Researcher: How does the starting design sit on its target, S-adenosylmethionine decarboxylase proenzyme from Alphaproteobacteria?

The target sequence is: MDLDSKYSKNKYTSLDHFVEENGKIYAGHHYLIDMWNCLYLEDEIKIKDLLMRAAKSAGASVLQVKTHHFGEGQGVSGVAILAESHISIHTWPERSFAAFDIFMCGNTNPELSLDFLTKTFKPKKVDIKKLKRGIIS

The 85-residue minibinder starts as: GLSEAEIEEYRQDYLTMRRLARRMAEENGGDEDDEVVVTLNAYVDDDGEVEYFEADFILEDDDDDDDRVVVRMTFPEEFQDYLNQ

Here is the predicted structure of the unmutated complex.
């Protein structure tokens, strides 16, 4: 007997943090963000702080933030591990470029992380792809 | 085809990116009277089928050589028909 069938008639599938929206059920939104000519490309400490704050601005719960600076003149790689998935960054100071990805499920608003990151990193150009992940038809 | 709710979701994404482009231009010394120009670039696979398009939000400025803040967002091919509605 499927006890969960009663709970799905007009609501989200709540136990695994999947979202039901517009007749679709999916895990969450995934933003792929390319930022050009932005700040902080070698600043490991600032990047760590900003990833944490970006996640919090979206309503996510930060579990751990790990960063690595590859040396003077080199980039930084970092990830904020969230209860709701992650935000990651990798920078190329030599190209004035930072690649981010924001993957968030549950009751979060990842658009707020995008807004926060563009305000703080101050890119001159940003390329964005937004995907739904884990779609169940 | 896209449902009405899906069209509205993509429309809101489009409007959000336009607002973002204007804000970024203002932060980089742009004029509030500058217009945001949108260009659409279709991308096709190896079989010539359109997979997606990019919307480029470009801020035109009277000054030559200014780096204009550009927001670019990728949308599914199906949304293209609804951009003018």
């Amino acid at each position: 007997m499927d006890l969960d069938s009663k709970y799905s008639k007009n609501k989200y599938t709540s136990l695994d943090h999947f979202v039901e929206e517009n007749g679709k059920i999916y895990a969450g939104h995934h933003y792929l963000i390319d930022m050009w000519n932005c700040l902080y490309l070698e600043d490991e400490i600032k990047i760590k702080d900003l990833l944490m704050r970006a996640a919090k601005s979206a309503g996510a719960s930060v579990l751990q933030v790990k960063t690595h600076h590859f040396g003077e003149g080199q980039g930084v790689s970092g990830v904020a591990i969230l209860a709701e998935s992650h935000i990651s960054i990798h920078t190329w100071p030599e190209r004035s470029f930072a690649a981010f990805d924001i993957f968030m499920c549950g009751n979060t608003n990842p658009e707020l992380s995008l807004d926060f990151l563009t305000k703080t990193f101050k890119p001159k150009k940003v390329d964005i792809k937004k995907l739904k992940r884990g779609i169940i038809s | 085809g896209l449902s009405e709710a899906e069209i509205e979701e993509y429309r809101q994404d489009y409007l959000t990116m336009r607002r973002l482009a204007r804000r970024m231009a203002e932060e980089n010394g742009g004029d509030e009277d500058d217009e945001v120009v949108v260009t659409l670039n279709a991308y096709v696979d190896d079989d010539g089928e359109v997979e997606y398009f990019e919307a480029d939000f470009i801020l035109e400025d009277d000054d030559d050589d200014d780096d204009r803040v550009v927001v670019r967002m990728t949308f599914p091919e199906e949304f293209q028909d609804y951009l003018n509605q």

Modeller: The binder's third strand pairs with the target strand at Val126 and Ile128. Its first helix lies alongside, with Met17, Leu20 and Met24 against target Ile128, Thr118, Pro123 and Val126. Binder Glu6, Glu9, Asp13 and Arg23 form salt bridges to target Lys24, Lys132, Lys130 and Asp115, respectively. All structures and outcomes here are computed, not measured. Each variant is compared with the template, the best design so far.

Researcher: Say whether changing binder leucine 20 to phenylalanine raises predicted binding.

Modeller: It doesn't; it lowers it. Leu20 rests against target Thr118, whereas the ring lies against Leu114 and Asp115, and binder Val71 loses touch with target Val126. The bulkier side chain may fit poorly between the helices.

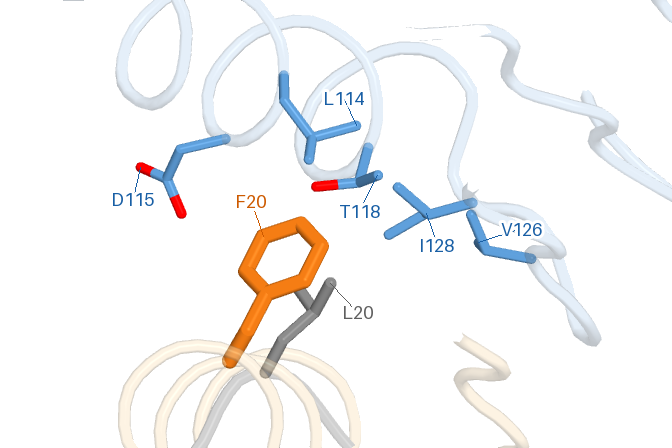
Leucine 20 to phenylalanine, with the old side chain gray, the new one orange and target residues, including Leu114, Asp115 and Thr118, blue. Here and below, any dashes link polar atoms that lie close in one sampled model; the text follows the consensus of the predictions, so the two can differ.

Researcher: Is the threonine 16 to isoleucine variant predicted to bind more strongly?

Modeller: No, it appears comparable. Thr16 hydrogen-bonds to target Glu111, while isoleucine lacks the hydroxyl and makes no lasting contact. That bond seems to contribute little.

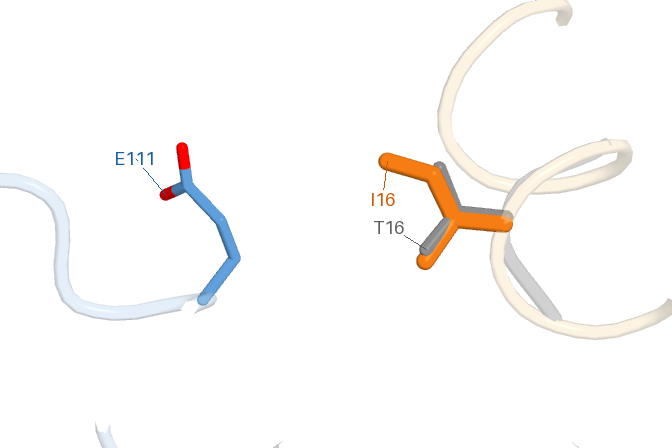
Threonine 16 to isoleucine, with target Glu111.

Researcher: Describe how a variant with arginine 23 to glutamine and methionine 73 to arginine binds.

Modeller: It is predicted to bind more weakly than the template. Gln23 gives up the salt bridge to target Asp115 and the hydrogen bond to Thr118. Arg73 lies against target Ile128 and Lys130 as methionine does, but brings positive charge near that lysine. Either substitution could be responsible.

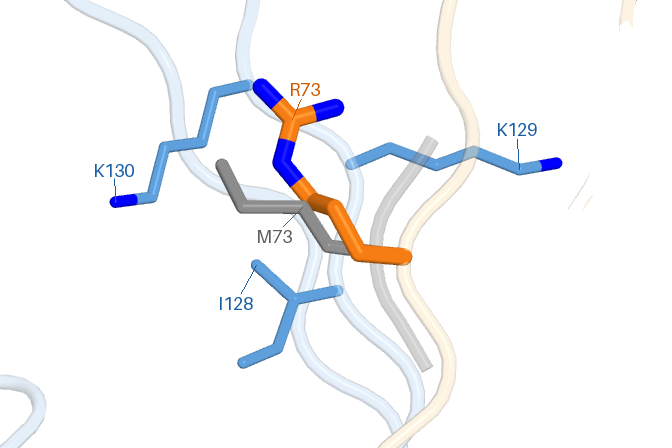
Methionine 73 to arginine, with target Ile128, Lys129 and Lys130.

Researcher: Would methionine 17 to phenylalanine, with valine 70 to glutamine, make the binder better?

Modeller: Probably not; the prediction looks worse. Phe17 keeps target Ile128 and adds Leu114. Gln70 keeps the backbone bond to target Val126, adds one to Lys124 and touches Lys125. Binder Val71 slips off Val126, but the contacts, mostly gains, don't explain the decline.

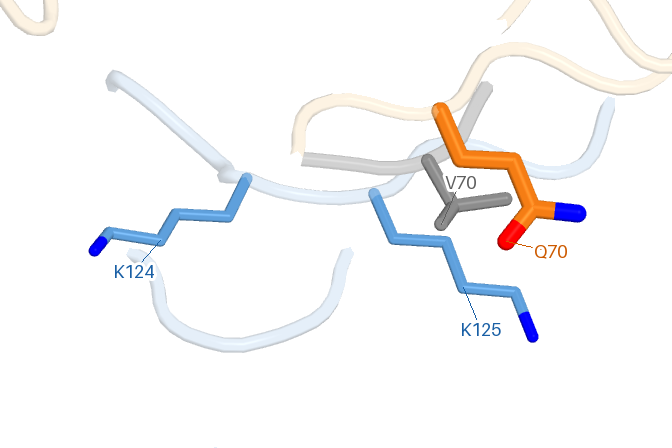
Valine 70 to glutamine, with target Lys124 and Lys125.

Researcher: Say whether threonine 39 to glutamate raises predicted binding.

Modeller: It does, and this variant becomes the template. Position 39, on the binder's first strand, makes no steady target contact with either residue. Elsewhere, binder Glu27 replaces Arg23 against target Lys119. Extra negative charge might suit this lysine-rich surface, but no direct contact explains the gain.

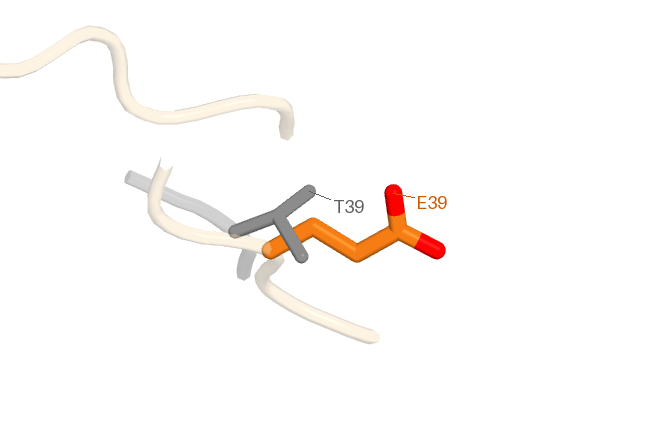
Threonine 39 to glutamate, with no target residue near enough to draw.

Researcher: Is methionine 73 to arginine, by itself, predicted to strengthen binding?

Modeller: No, binding appears weaker. Arginine still reaches target Ile128, but puts its charge close to Lys130. A neutral, greasy side chain probably suits this spot better, and this substitution could account for the earlier pair's decline.

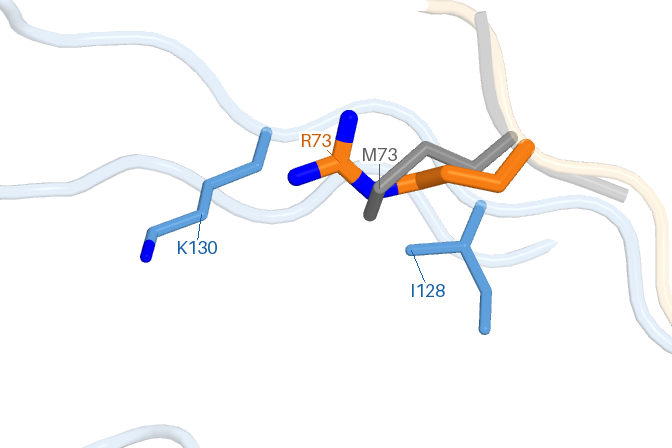
Methionine 73 to arginine, with target Ile128 and Lys130.

Researcher: Describe how the methionine 73 to leucine variant binds.

Modeller: It is predicted to bind far more weakly than the template. Leucine only grazes target Ile128, which methionine lies firmly against. Hydrophobicity alone is not enough: the position seems to need a long, flexible chain as well as a neutral one.

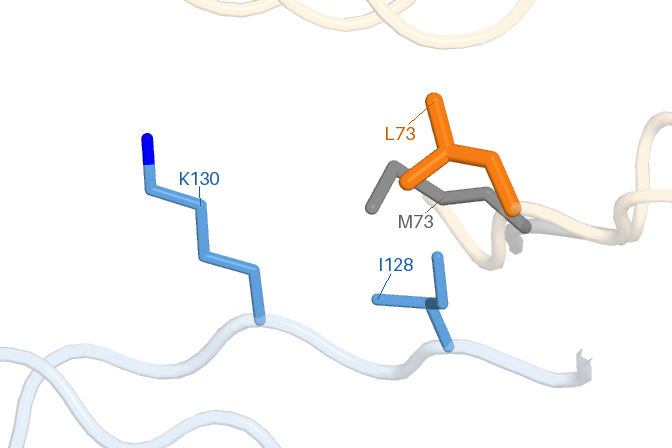
Methionine 73 to leucine, with target Ile128 and Lys130.

Researcher: Would methionine 24 to valine, with glutamate 27 to glutamine, improve the binder?

Modeller: Probably not; it looks worse in the prediction. Met24 spans target Pro123, Lys125 and Val126, while valine reaches only Lys124. Position 27 trades target Lys119 for Lys122 and a hydrogen bond to the Thr118 backbone. Lost methionine packing is a plausible cause, though the pair doesn't isolate it.

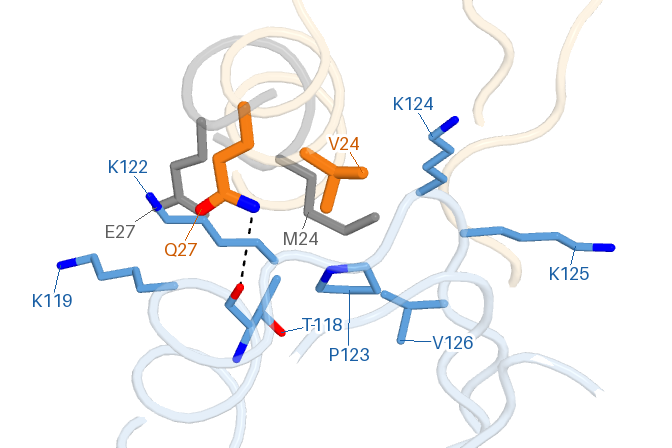
Methionine 24 to valine and glutamate 27 to glutamine, with target Thr118, Lys119 and Lys122 through Val126.

Researcher: Say whether alanine 5 to glutamate, with arginine 68 to glycine, raises predicted binding.

Modeller: It doesn't; binding is flat. Glu5 touches target Asn22 just as alanine does. Arg68, in a binder loop, only brushes target Lys124, so glycine has little to lose. The template stays.

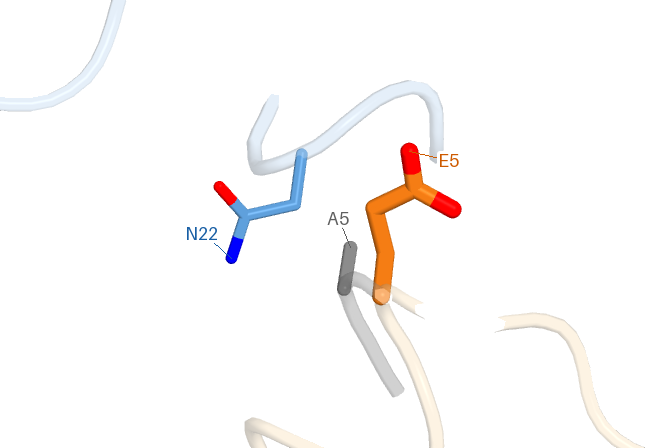
Alanine 5 to glutamate, with target Asn22.

Researcher: Is the asparagine 28 to glutamine variant predicted to bind more strongly?

Modeller: No, it appears comparable. Asn28 hydrogen-bonds to the backbone of target Pro123. The longer glutamine bonds to the Lys124 backbone instead and leans on that residue, apparently an even exchange.

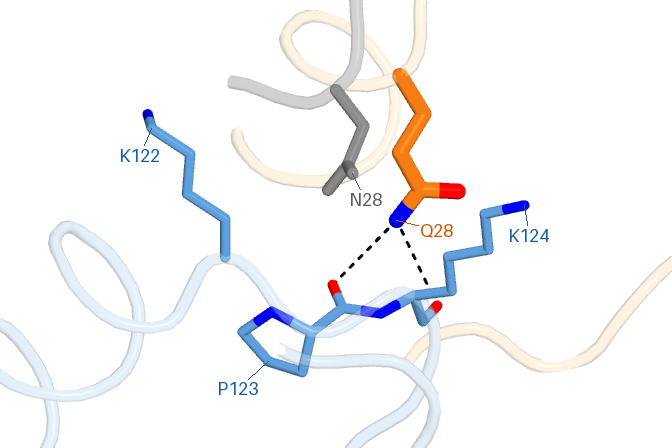
Asparagine 28 to glutamine, with target Lys122, Pro123 and Lys124.

Researcher: Describe how the arginine 72 to glutamate variant binds.

Modeller: Its predicted binding is weaker than the template's. The backbone bonds to target Val126 and Ile128 survive, and the like-charge pairing with Lys125 becomes a salt bridge. But the side chain also lies against target Asp127, now acid against acid. That repulsion may outweigh the new bridge.

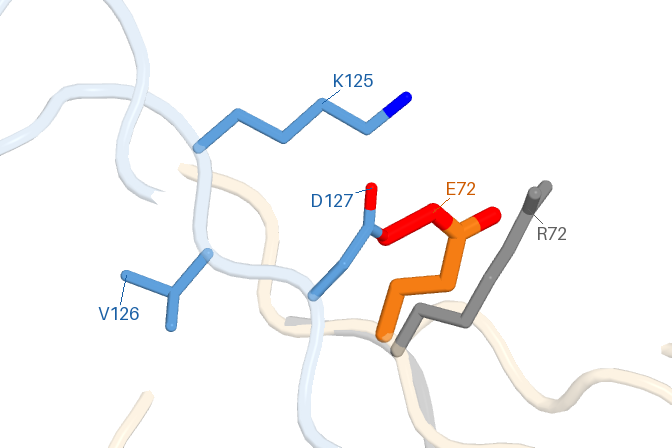
Arginine 72 to glutamate, with target Lys125, Val126 and Asp127.

Researcher: Would aspartate 13 to glutamine, with arginine 72 to histidine, make the binder better?

Modeller: Probably not; the prediction looks far worse, and the binder cannot be placed reliably. Glutamine removes the charge that pairs with target Lys130, and histidine shortens the side chain beside Asp127. Without a trustworthy structure, their effects can't be separated.

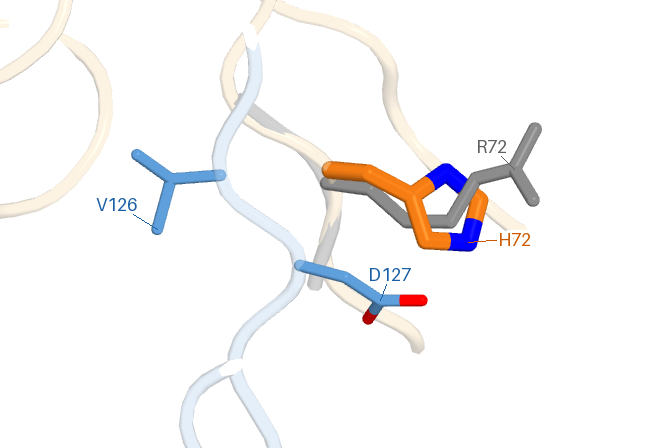
Arginine 72 to histidine, with target Val126 and Asp127.

Researcher: Say whether aspartate 13 to tryptophan, with valine 71 to tyrosine, raises predicted binding.

Modeller: It doesn't; it lowers it sharply, again leaving the binding position uncertain. Large rings replace the partner of target Lys130 and a small residue facing Val126 and Ile128. Both of these pairs remove Asp13, which suggests its salt bridge matters, though neither isolates it.

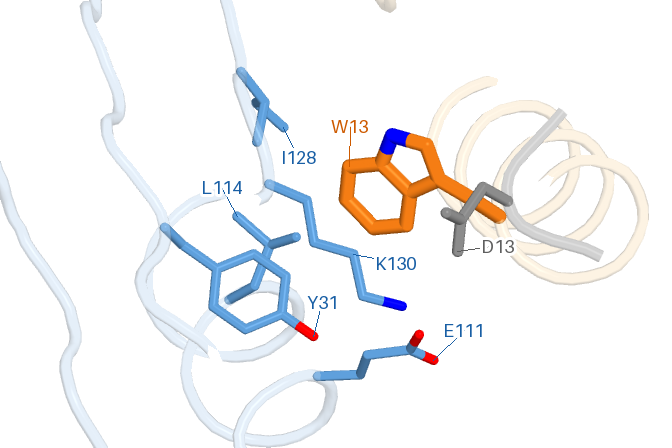
Aspartate 13 to tryptophan, with target residues including Leu114, Ile128 and Lys130.

Researcher: Is a variant with glutamate 6 to leucine and glutamate 27 to aspartate predicted to bind more strongly?

Modeller: No, it appears comparable. Leu6 loses the salt bridge to target Lys24, and the shorter Asp27 leaves Lys119 and just skims Lys122. Neither original contact seems essential.

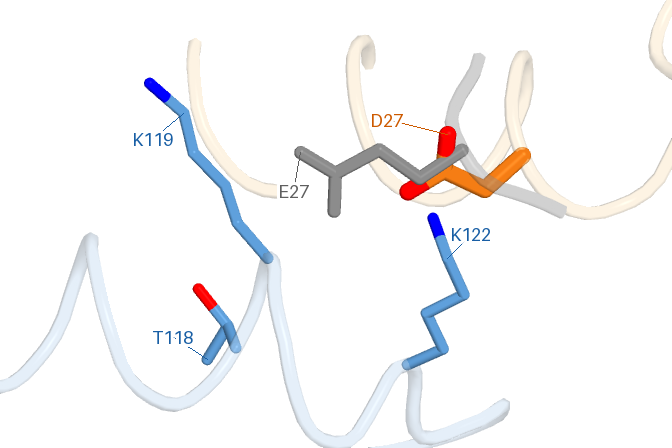
Glutamate 27 to aspartate, with target Thr118, Lys119 and Lys122.

Researcher: Describe how methionine 24 to valine binds on its own.

Modeller: It is predicted to bind more weakly than the template. Valine again trades target Pro123, Lys125 and Val126 for Lys124, and binder Val70 loses its backbone bond to Lys124. This isolates the substitution: the short, branched side chain probably cannot cover the patch.

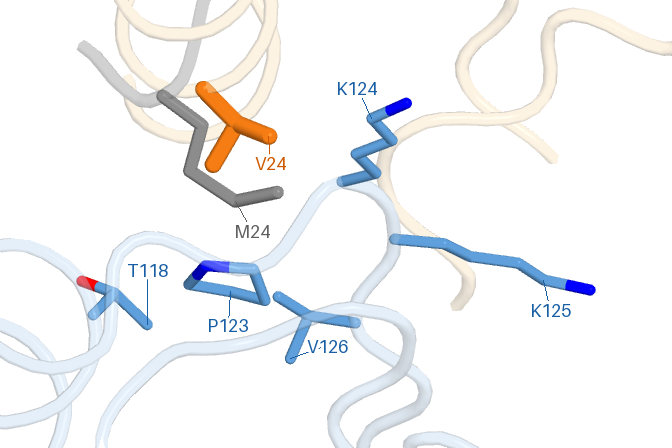
Methionine 24 to valine, with target Thr118 and Pro123 through Val126.

Researcher: Would alanine 5 to threonine, with methionine 24 to valine, make the binder better?

Modeller: Probably not; predicted binding looks worse. Thr5 keeps the contact with target Asn22, while Val24 only glances off Pro123 and Lys124. Valine's known cost is enough to explain the result.

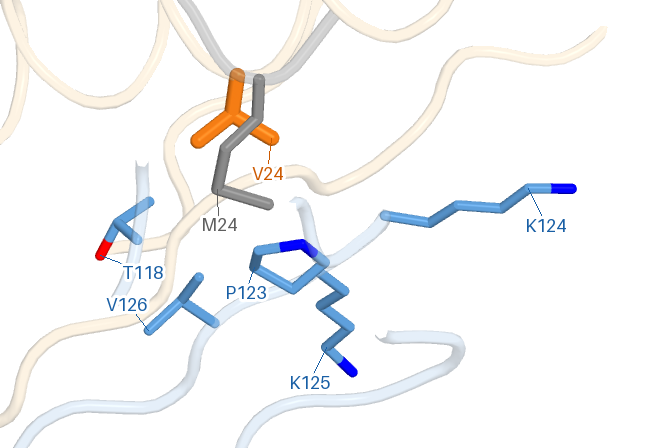
Methionine 24 to valine, with target Thr118 and Pro123 through Val126.

Researcher: Say whether arginine 23 to glutamine, with glutamate 27 to alanine, raises predicted binding.

Modeller: It does, and both substitutions enter the template. Gln23 loses the salt bridge to target Asp115 but also removes a positive charge beside Lys119, and Ala27 only lightly touches Lys119 and Lys122. Binder Arg19 takes over the bridge to Asp115, and Leu20 gains target Leu114. Less repulsion and closer helix packing may explain the gain, but neither substitution can be credited alone.

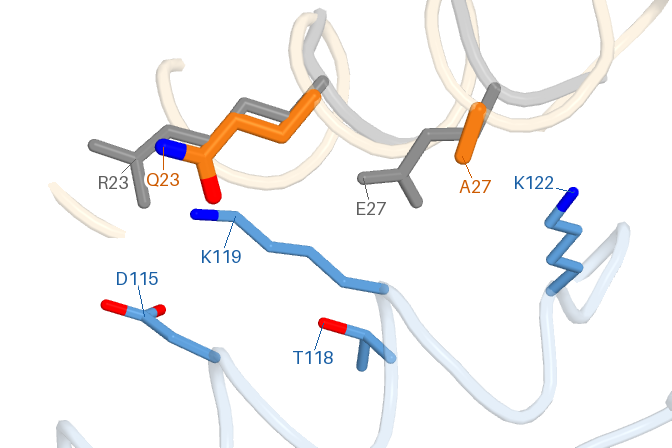
Arginine 23 to glutamine and glutamate 27 to alanine, with target Asp115, Thr118, Lys119 and Lys122.

Researcher: Which design is best overall?

Modeller: The one carrying threonine 39 to glutamate, arginine 23 to glutamine and glutamate 27 to alanine. It is predicted to bind far better than the start, with a confidently modelled interface.

Its sequence is: GLSEAEIEEYRQDYLTMRRLARQMAEANGGDEDDEVVVELNAYVDDDGEVEYFEADFILEDDDDDDDRVVVRMTFPEEFQDYLNQ

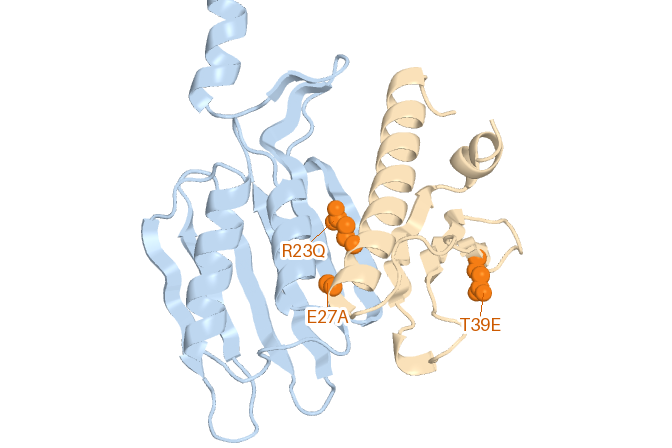
The final complex, with the target pale blue, the binder pale orange and side chains that differ from the start as orange spheres.

Researcher: What does this target want from a binder?

Modeller: The predictions favor a strand, here binder Val70 and Arg72, paired with the target backbone at Lys124, Val126 and Ile128, with flexible hydrophobic side chains beside it. Binder Met73 covers target Ile128, Met24 covers Pro123, Lys125 and Val126, and Leu20 meets Leu114 and Thr118.

Around that core, they favor binder Arg72 beside target Asp127, probably Asp13 opposite Lys130, and Arg19 facing Glu111 and Asp115. Neutral residues at binder positions 23 and 27 help together, as does Glu39 away from the interface. Positions 5, 6, 16, 28 and 68 appear tolerant of the substitutions tried.

They argue against valine at 24, leucine or arginine at 73, phenylalanine at 20, glutamate at 72 and, less certainly, giving up the acid at 13.